A nanobody on a family 28 glycosyl transferase: which side chains suit the site?

What is the target, and how does the starting nanobody sit on it? The target is a glycosyl transferase family 28 protein from Bacteroidota, and the sequence shown may be one domain of it. Every structure here, and every gain, loss or neutral result, is a computational estimate and not a laboratory measurement. Residues are numbered sequentially along each chain.

The target sequence is: MIFVTVGSQLPFDRFIQAFDELAPELPASQEVIAQVFDMKYEPKHIKTLEYINPGNFKEYISNADLVVSHAGTGTIISVSQLNKPLIVFPRLGELRETRNNHQVDTCLMLEKTCGLQVAYNAAQLKEKIFDFLCGRLPVMEQIPAHASPELLHSLRSFINTGKNLAVGH

The starting nanobody is: EVQLVESGGGLVQAGGSLRLFCAASGFLDSKTLAAWLRQAPGKRREWVALILDDGRPHYADSVKDRFTISRDNAKNTVSLQMNSLKPEDTAIYFCARRLSYPNHLWGQGTQVTVSS

Modelled complex:
Amino acid sequence: MIFVTVGSQLPFDRFIQAFDELAPELPASQEVIAQVFDMKYEPKHIKTLEYINPGNFKEYISNADLVVSHAGTGTIISVSQLNKPLIVFPRLGELRETRNNHQVDTCLMLEKTCGLQVAYNAAQLKEKIFDFLCGRLPVMEQIPAHASPELLHSLRSFINTGKNLAVGH
Amino acid sequence: EVQLVESGGGLVQAGGSLRLFCAASGFLDSKTLAAWLRQAPGKRREWVALILDDGRPHYADSVKDRFTISRDNAKNTVSLQMNSLKPEDTAIYFCARRLSYPNHLWGQGTQVTVSS
Repeated sequence: MIFVTVGSQLPFDRFIQAFDELAPELPASQEVIAQVFDMKYEPKHIKTLEYINPGNFKEYISNADLVVSHAGTGTIISVSQLNKPLIVFPRLGELRETRNNHQVDTCLMLEKTCGLQVAYNAAQLKEKIFDFLCGRLPVMEQIPAHASPELLHSLRSFINTGKNLAVGH
Repeated sequence: EVQLVESGGGLVQAGGSLRLFCAASGFLDSKTLAAWLRQAPGKRREWVALILDDGRPHYADSVKDRFTISRDNAKNTVSLQMNSLKPEDTAIYFCARRLSYPNHLWGQGTQVTVSS
């Protein structure tokens, strides 16, 4: 099962639409479950859930073969600690999906230092999903014990100023 | 244990054609997703073609319109027809079959060399 999550605080219709338009190109047997929030886009192919309690959210992540997520720091940490494949699709400040580009900056850093798989658009999302289907999607490294001060500061700043999954405890 | 064995690799002149074959050595559901990947010297392994369980193919942009993936379910074989070959197509080509996450079957690869 592929678990898709946008977090619990902001809509992310561009992300869900990109995945929903990709879904017909997946194997017919490929199960996809998307957690959405206040979505105005109407999915044509994927199953969506709007309300997930914290226990069920942890269960979805734990049972997923792949997590595809917004750039929620809590979700990134949780998935990395389980050594699961993760693709991140960040919100963009230029599209008014968030107030700044700190999510993009954090993604660029984690991509370089920990091997986070980041898709900035629908075409890159498709490429990485096909990497997963072929058994070629790398699993990101856990945050090393000697992580750089810049990485630790970015993660702390992102948690304190960005919006994260309210149920990701 | 099921093994995948690639064949049909070799040396070919630029503009030429080759056909690769991938056979399973034991029981394998013939309708599983199959893929061809390649690894050029000093480069990462990349997918070039895949065929879904319902027979729909997908291609990487670098090989689109030149390569054709096909599957023979009766023989449980997957093939890759490679036309209009270029020196940049030189690589070891791997067959893959998806079982269940994280389990994929991989072949040991077959060398394709395209000379100018």

The modelled site has two neighboring parts. One is the target stretch from Pro24 to Gln30, where the binder's second CDR loop lies: Leu52 and Asp53 rest on Pro27, Asp53 also hydrogen-bonds to Ser29, and Arg56 hydrogen-bonds to the backbone of Pro24 and Leu26. The other runs from Glu127 to Pro138. There the binder's Leu33, Leu37, Trp47 and Leu50 cover Leu133, Cys134, Arg136 and Phe130, while His58 bridges Glu25 and Phe130. From the third CDR loop, Arg98 hydrogen-bonds to Gln30, Tyr101 lies against Asp65, Pro85 and Phe132, and His104 hydrogen-bonds to the backbone of Leu133 and Gly135.

What happens when the second CDR loop takes Leu52Asp/Arg56Leu? The old leucine rests on the target's Pro27, and the old arginine hydrogen-bonds to the backbone of Pro24 and Leu26. This candidate is predicted to be strongly damaging, so the parent sequence stays as it is. Neither new side chain has a reliably modelled position. A likely reason is that the pair puts a charge where a greasy contact was and a greasy group where hydrogen bonds were, though the two effects cannot be separated.

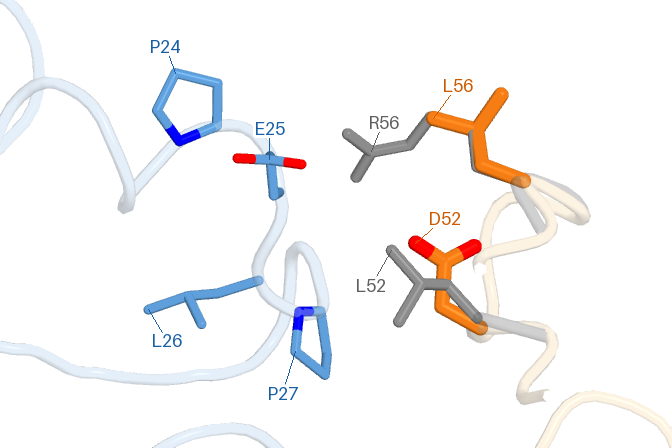
Leu52Asp and Arg56Leu laid onto the earlier design's pose, with old side chains gray, new ones orange and target residues Pro24, Glu25, Leu26 and Pro27 blue. Dashes in these pictures mark polar contacts in a single prediction; a bond that most other predictions lack is treated as absent in the text.

Can lysine stand in twice in the third CDR loop, as Arg98Lys/Tyr101Lys? Arg98 holds Gln30 by a hydrogen bond, and Tyr101 lies on Asp65, Pro85 and Phe132. The candidate is predicted to destabilize the complex, and the parent sequence is kept. Lys98 only grazes Leu133, and Lys101 finds no lasting partner on the target. Positive charge alone apparently does not replace the lost hydrogen bond and aromatic contact.

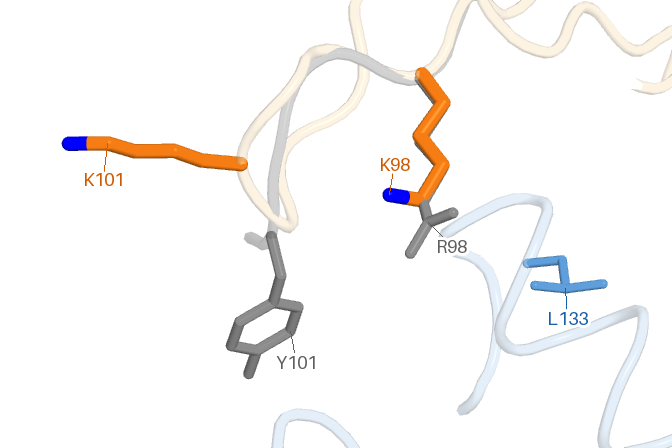
Arg98Lys and Tyr101Lys, with the old binder laid onto the new pose and the target's Leu133 drawn.

What if two polar residues of that loop turn greasy, as Arg98Leu/His104Val? The arginine bonds to Gln30, while His104 hydrogen-bonds to the backbone of Leu133 and Gly135 and touches Cys134. Together the swaps are predicted to be severely damaging, and the parent sequence does not change. No trustworthy placement emerges for either residue. Both replacements lack side-chain hydrogen-bonding groups, which probably matters here.

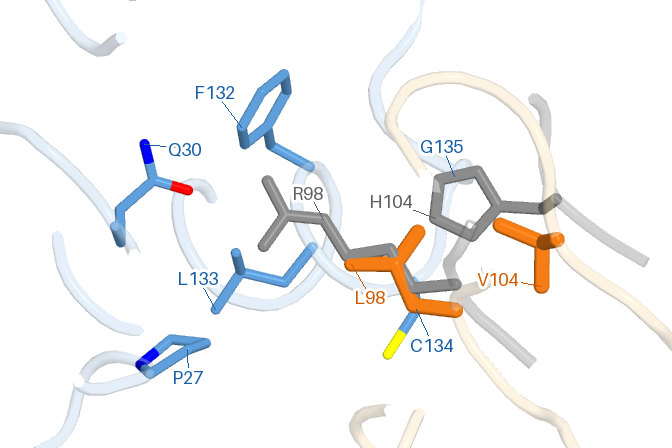
Arg98Leu and His104Val beside target residues Pro27, Gln30, Phe132, Leu133, Cys134 and Gly135.

Does a larger, partly polar ring fit over Pro27 if the tyrosine further along is trimmed, as in Leu52Tyr/Tyr101Asn? Leu52 covers only Pro27, and Tyr101 reaches Asp65, Pro85 and Phe132. The pair is predicted to be tolerated, with essentially no change, so the parent sequence is retained. Tyr52 now touches Glu25, Leu26 and Pro27 and hydrogen-bonds to the backbone of Glu25. Asn101 keeps Asp65 and Phe132, but Asp53 loses its bond to Ser29. Gains and losses may roughly cancel.

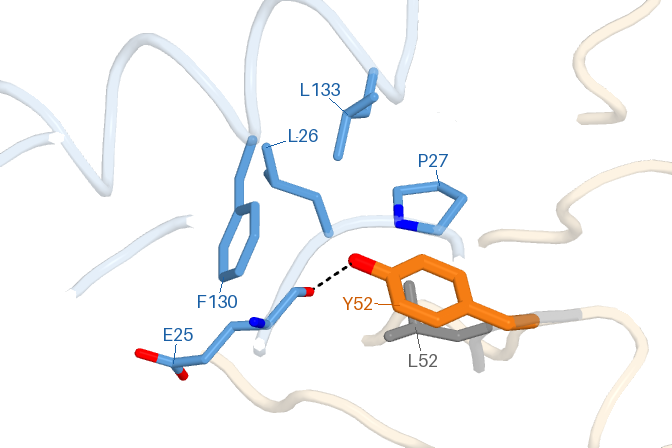
Leu52Tyr, with target residues Glu25, Leu26, Pro27, Phe130 and Leu133 drawn.

How about resizing two neighboring leucines, Leu50Val/Leu52Phe? Leu50 covers Phe130, and Leu52 covers Pro27. This candidate is predicted to be damaging and is not carried forward. Phe52 gains ground, touching Glu25, Leu26, Pro27 and Phe130, but Val50 makes only faint contact with Phe130 and Cys134. Elsewhere, Leu33 leaves Leu133 and Arg98 loses its bond to Gln30. The smaller valine may fill the space less well, though phenylalanine could share the blame.

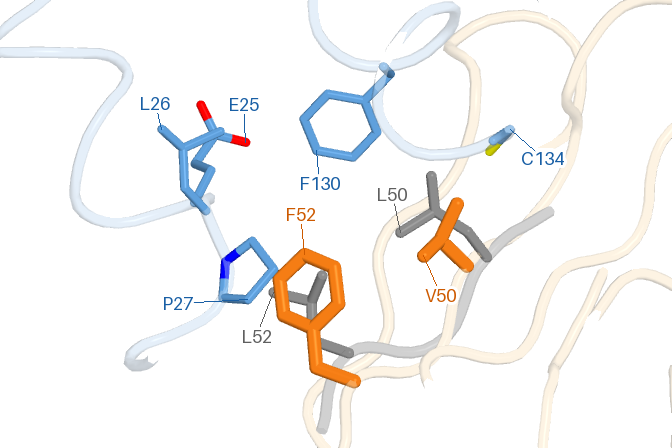
Leu50Val and Leu52Phe near target residues Glu25, Leu26, Pro27, Phe130 and Cys134.

Can tyrosine replace both interface histidines, as His58Tyr/His104Tyr? His58 sits on Glu25 and Phe130; His104 hydrogen-bonds to the backbone of Leu133 and Gly135. The complex is predicted to be destabilized, leaving the parent sequence in place. Tyr58 keeps the same two neighbors. Tyr104 touches Leu133, Cys134 and Gly135 but bonds to the backbone of Phe132 instead, and Leu33 loses Leu133. The larger ring at 104 perhaps disturbs a close fit.

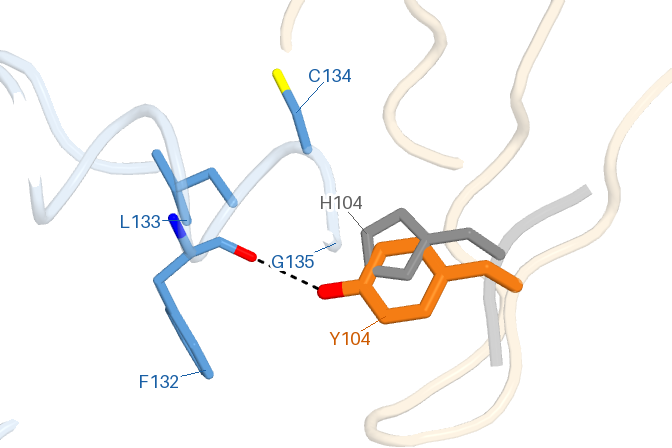
His104Tyr, shown with target residues Phe132, Leu133, Cys134 and Gly135.

And Arg56Leu/Arg98Tyr, which removes two positive charges at once? Arg56 bonds to the backbone of Pro24 and Leu26, and Arg98 to Gln30. The prediction is heavily damaging, and the parent sequence stands. Neither new residue settles into a dependable position in the model. Losing hydrogen bonds at both ends of the Pro24 to Gln30 stretch is a plausible cause, but the swaps were not tested apart.

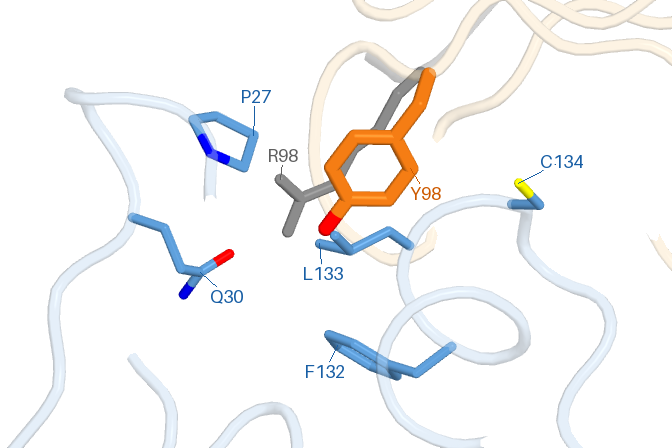
Arg98Tyr, with target residues Pro27, Gln30, Phe132, Leu133 and Cys134 drawn.

What does Asp54Asn/His104Ile do? Asp54 has no lasting contact with the target, whereas His104 bonds to the backbone of Leu133 and Gly135. The candidate is predicted to be damaging, so nothing is carried forward. Asn54 is equally idle, and Ile104 touches only Cys134. Trp47 gains a hydrogen bond to Asp131 and Leu52 gains Glu25, yet the bonds from Asp53 to Ser29 and from Arg56 to Pro24 and Leu26 disappear. Isoleucine cannot make the histidine's side-chain hydrogen bonds, which probably contributes.

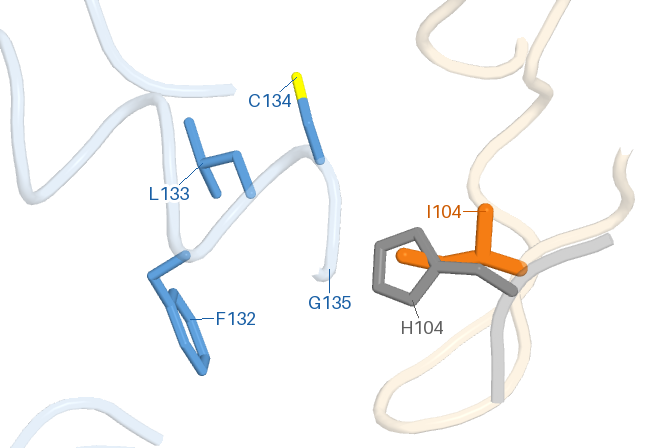
His104Ile against target residues Phe132, Leu133, Cys134 and Gly135.

Does the same isoleucine fare differently beside a small polar residue, in Leu52Thr/His104Ile? Leu52 rests on Pro27, and His104 plays the bonding role just described. The pair is again predicted to destabilize the complex, and the parent sequence is unchanged. Thr52 stays on Pro27, and Asp53 even gains a hydrogen bond to the backbone of Ala28. Ile104 still touches Cys134 and Gly135 but has no hydrogen bond, so the loss of polarity there is a reasonable suspect.

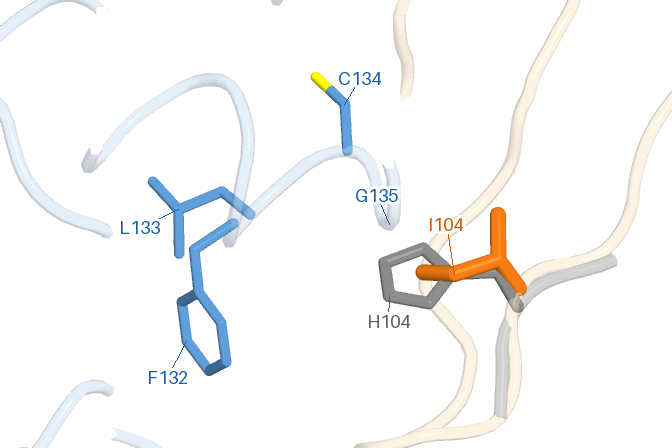
His104Ile in the company of Leu52Thr, with target residues Phe132, Leu133, Cys134 and Gly135 drawn.

Would two greasy side chains serve better, as Leu52Phe/Tyr101Leu? Leu52 meets Pro27, and Tyr101 meets Asp65, Pro85 and Phe132. This candidate is predicted to be very damaging and is dropped. Phe52 spreads over Glu25, Leu26 and Pro27, while Leu101 keeps Asp65 and Phe132. However, Leu33 loses Leu133 and Arg98 loses Gln30. A greasy leucine beside the charged Asp65 may be a poor match, but the contacts do not fully explain so large a drop.

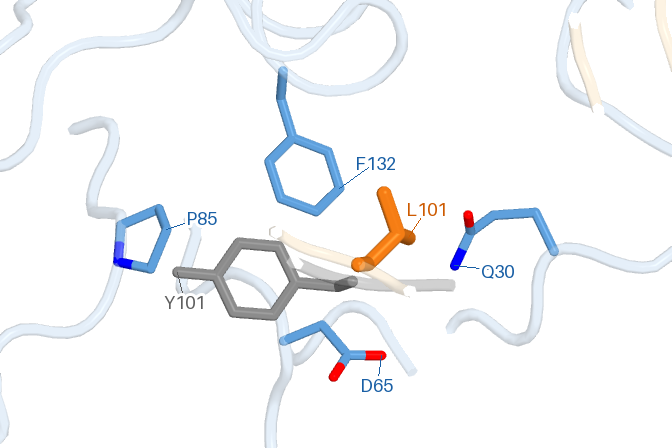
Tyr101Leu near target residues Gln30, Asp65, Pro85 and Phe132.

What if the charge at 56 is kept and the ring at 101 is removed altogether, as Arg56Lys/Tyr101Gly? Arg56 bonds to the backbone of Pro24 and Leu26; Tyr101 covers Asp65, Pro85 and Phe132. The pair is predicted to be advantageous, and both swaps enter the parent sequence. Lys56 only skims Pro24, and Gly101 only skims Asp65 and Phe132, so the gain does not come from contacts at these positions. Instead, Asp53 adds hydrogen bonds to the backbone of Ala28 and Ser29, and Pro102 reaches Asp65. Removing the bulky ring may let neighbors settle closer.

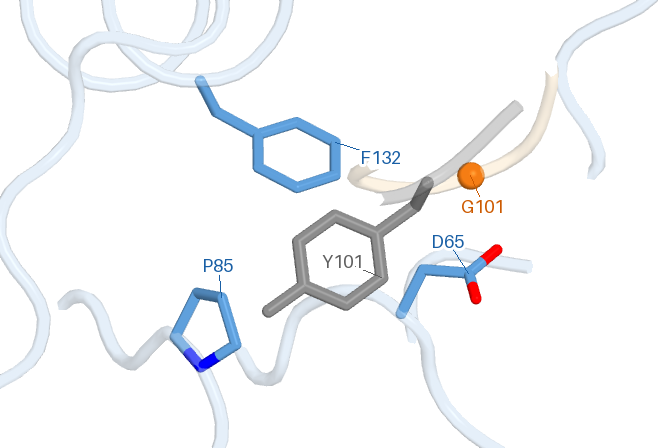
Tyr101Gly, with target residues Asp65, Pro85 and Phe132 drawn.

On this updated parent, how does Leu50Val/Arg98Tyr behave? Leu50 now covers both Phe130 and Cys134, and Arg98 still bonds to Gln30. The swaps are predicted to be highly damaging, so the parent sequence keeps its leucine and arginine. The model places neither replacement with any certainty. A smaller greasy contact and a lost positive charge may both count against it.

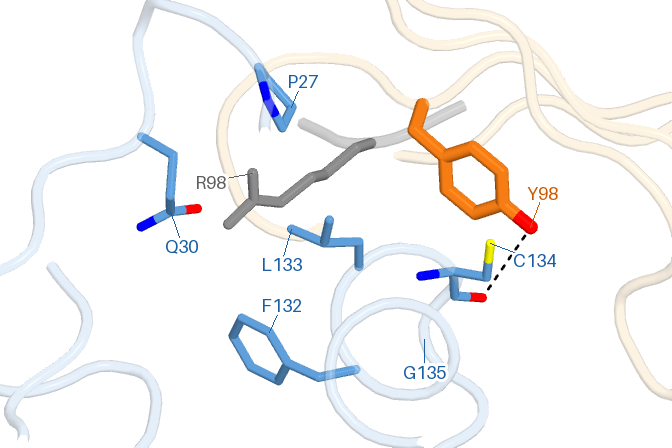
Arg98Tyr beside target residues Pro27, Gln30, Phe132, Leu133, Cys134 and Gly135.

Can tyrosine return at 101 if another joins it at 58, in His58Tyr/Gly101Tyr? His58 touches Glu25 and Phe130, while Gly101 has only glancing contact with Asp65 and Phe132. The candidate is predicted to destabilize the complex greatly, and the parent sequence holds. Both tyrosines lack a reliable modelled position. Two added bulky rings may be hard to accommodate, but no contacts are available to confirm it.

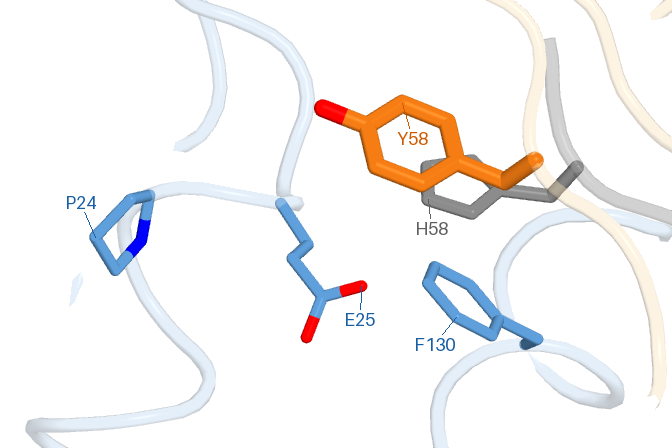
His58Tyr, with target residues Pro24, Glu25 and Phe130 drawn.

What do two threonines bring, as Leu52Thr/Pro102Thr? Leu52 lies on Leu26 and Pro27, and Pro102 on Asp65. The pair is predicted to stabilize the complex, and both swaps join the parent sequence. Thr52 keeps Pro27, and Thr102 keeps Asp65. Asp54 now touches Ala28 and hydrogen-bonds to its backbone, and Arg45 makes a hydrogen bond to Arg136 through its own backbone, while Trp106 gives up Gly135. The added hydrogen bonds are a likely source of the gain, without showing which threonine matters more.

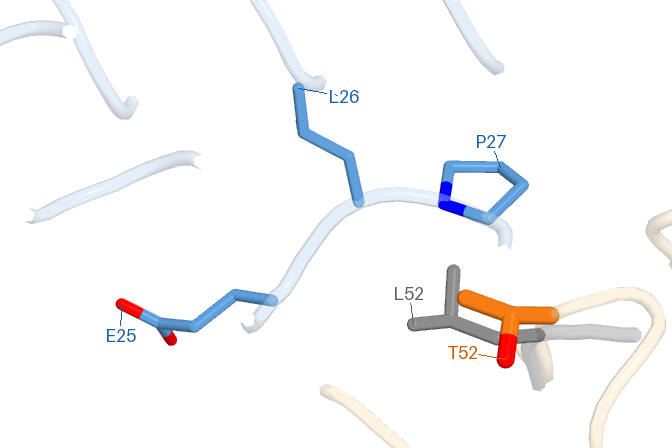
Leu52Thr at target residues Glu25, Leu26 and Pro27.

Finally, what follows from Leu50Tyr/Asp53Asn? Leu50 covers Phe130 and Cys134; Asp53 rests on Pro27 and hydrogen-bonds to Ala28 and Ser29. The prediction is strongly damaging, and the parent sequence remains. Neither residue is placed convincingly. Tyrosine is bulkier than leucine, and asparagine lacks aspartate's negative charge; either could upset the fit.

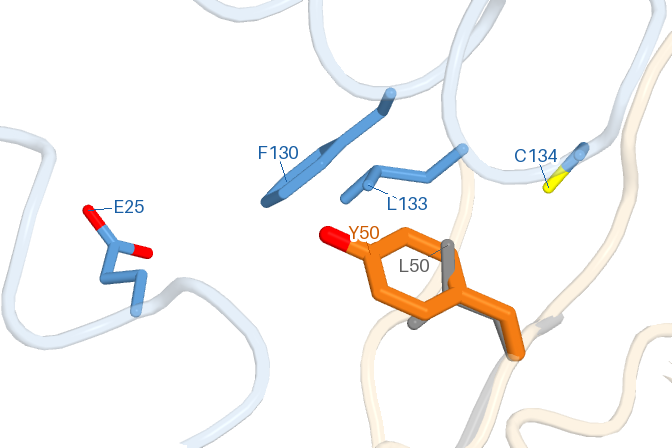
Leu50Tyr laid onto the earlier design's pose, with target residues Glu25, Phe130, Leu133 and Cys134 drawn.

Which design comes out best? It is the parent sequence carrying Leu52Thr, Arg56Lys, Tyr101Gly and Pro102Thr, predicted to be a large improvement on the starting nanobody.

The best design is: EVQLVESGGGLVQAGGSLRLFCAASGFLDSKTLAAWLRQAPGKRREWVALITDDGKPHYADSVKDRFTISRDNAKNTVSLQMNSLKPEDTAIYFCARRLSGTNHLWGQGTQVTVSS

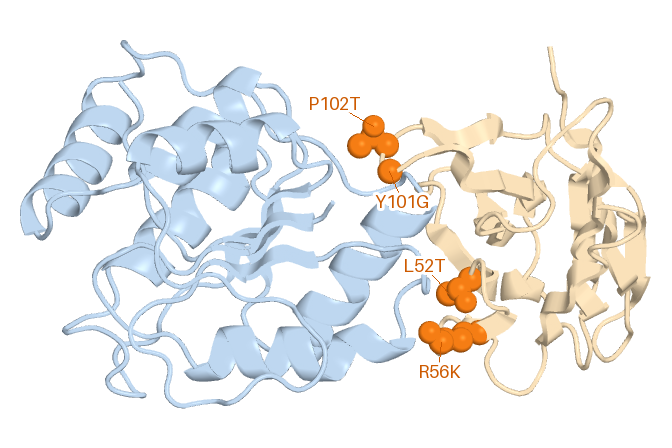
The whole final complex, with the target pale blue, the binder pale orange and the side chains that differ from the start shown as orange spheres.

What, then, does this target want from a binder? Along Pro24 to Gln30, the predictions favor hydrogen-bonding side chains. Asp53 and Asp54 serve Ala28 and Ser29, and a positive residue at 56 suits the backbone of Pro24 and Leu26: lysine appears in the best design, while leucine there fails in both of its pairings. Arg98 looks worth keeping for Gln30, since lysine, leucine and tyrosine all accompany losses. Position 52 is more permissive: threonine is part of a gain and tyrosine is tolerated, whereas aspartate and phenylalanine appear only in losing pairs.

Around Phe130 to Arg136, a mid-sized greasy residue at 50 seems best, as valine and tyrosine both coincide with losses. His104 should probably stay, because valine, isoleucine and tyrosine all do worse, and His58 is likewise safer than tyrosine. Near Asp65, the predictions favor small or polar residues: glycine at 101 and threonine at 102 belong to winning pairs, and asparagine at 101 is tolerated, but leucine and lysine at 101 are not favored. One feature to watch is the binder's Arg44, which sits close to the like-charged Arg136. Because every swap was tried in a pair, these lessons are leanings, not proofs.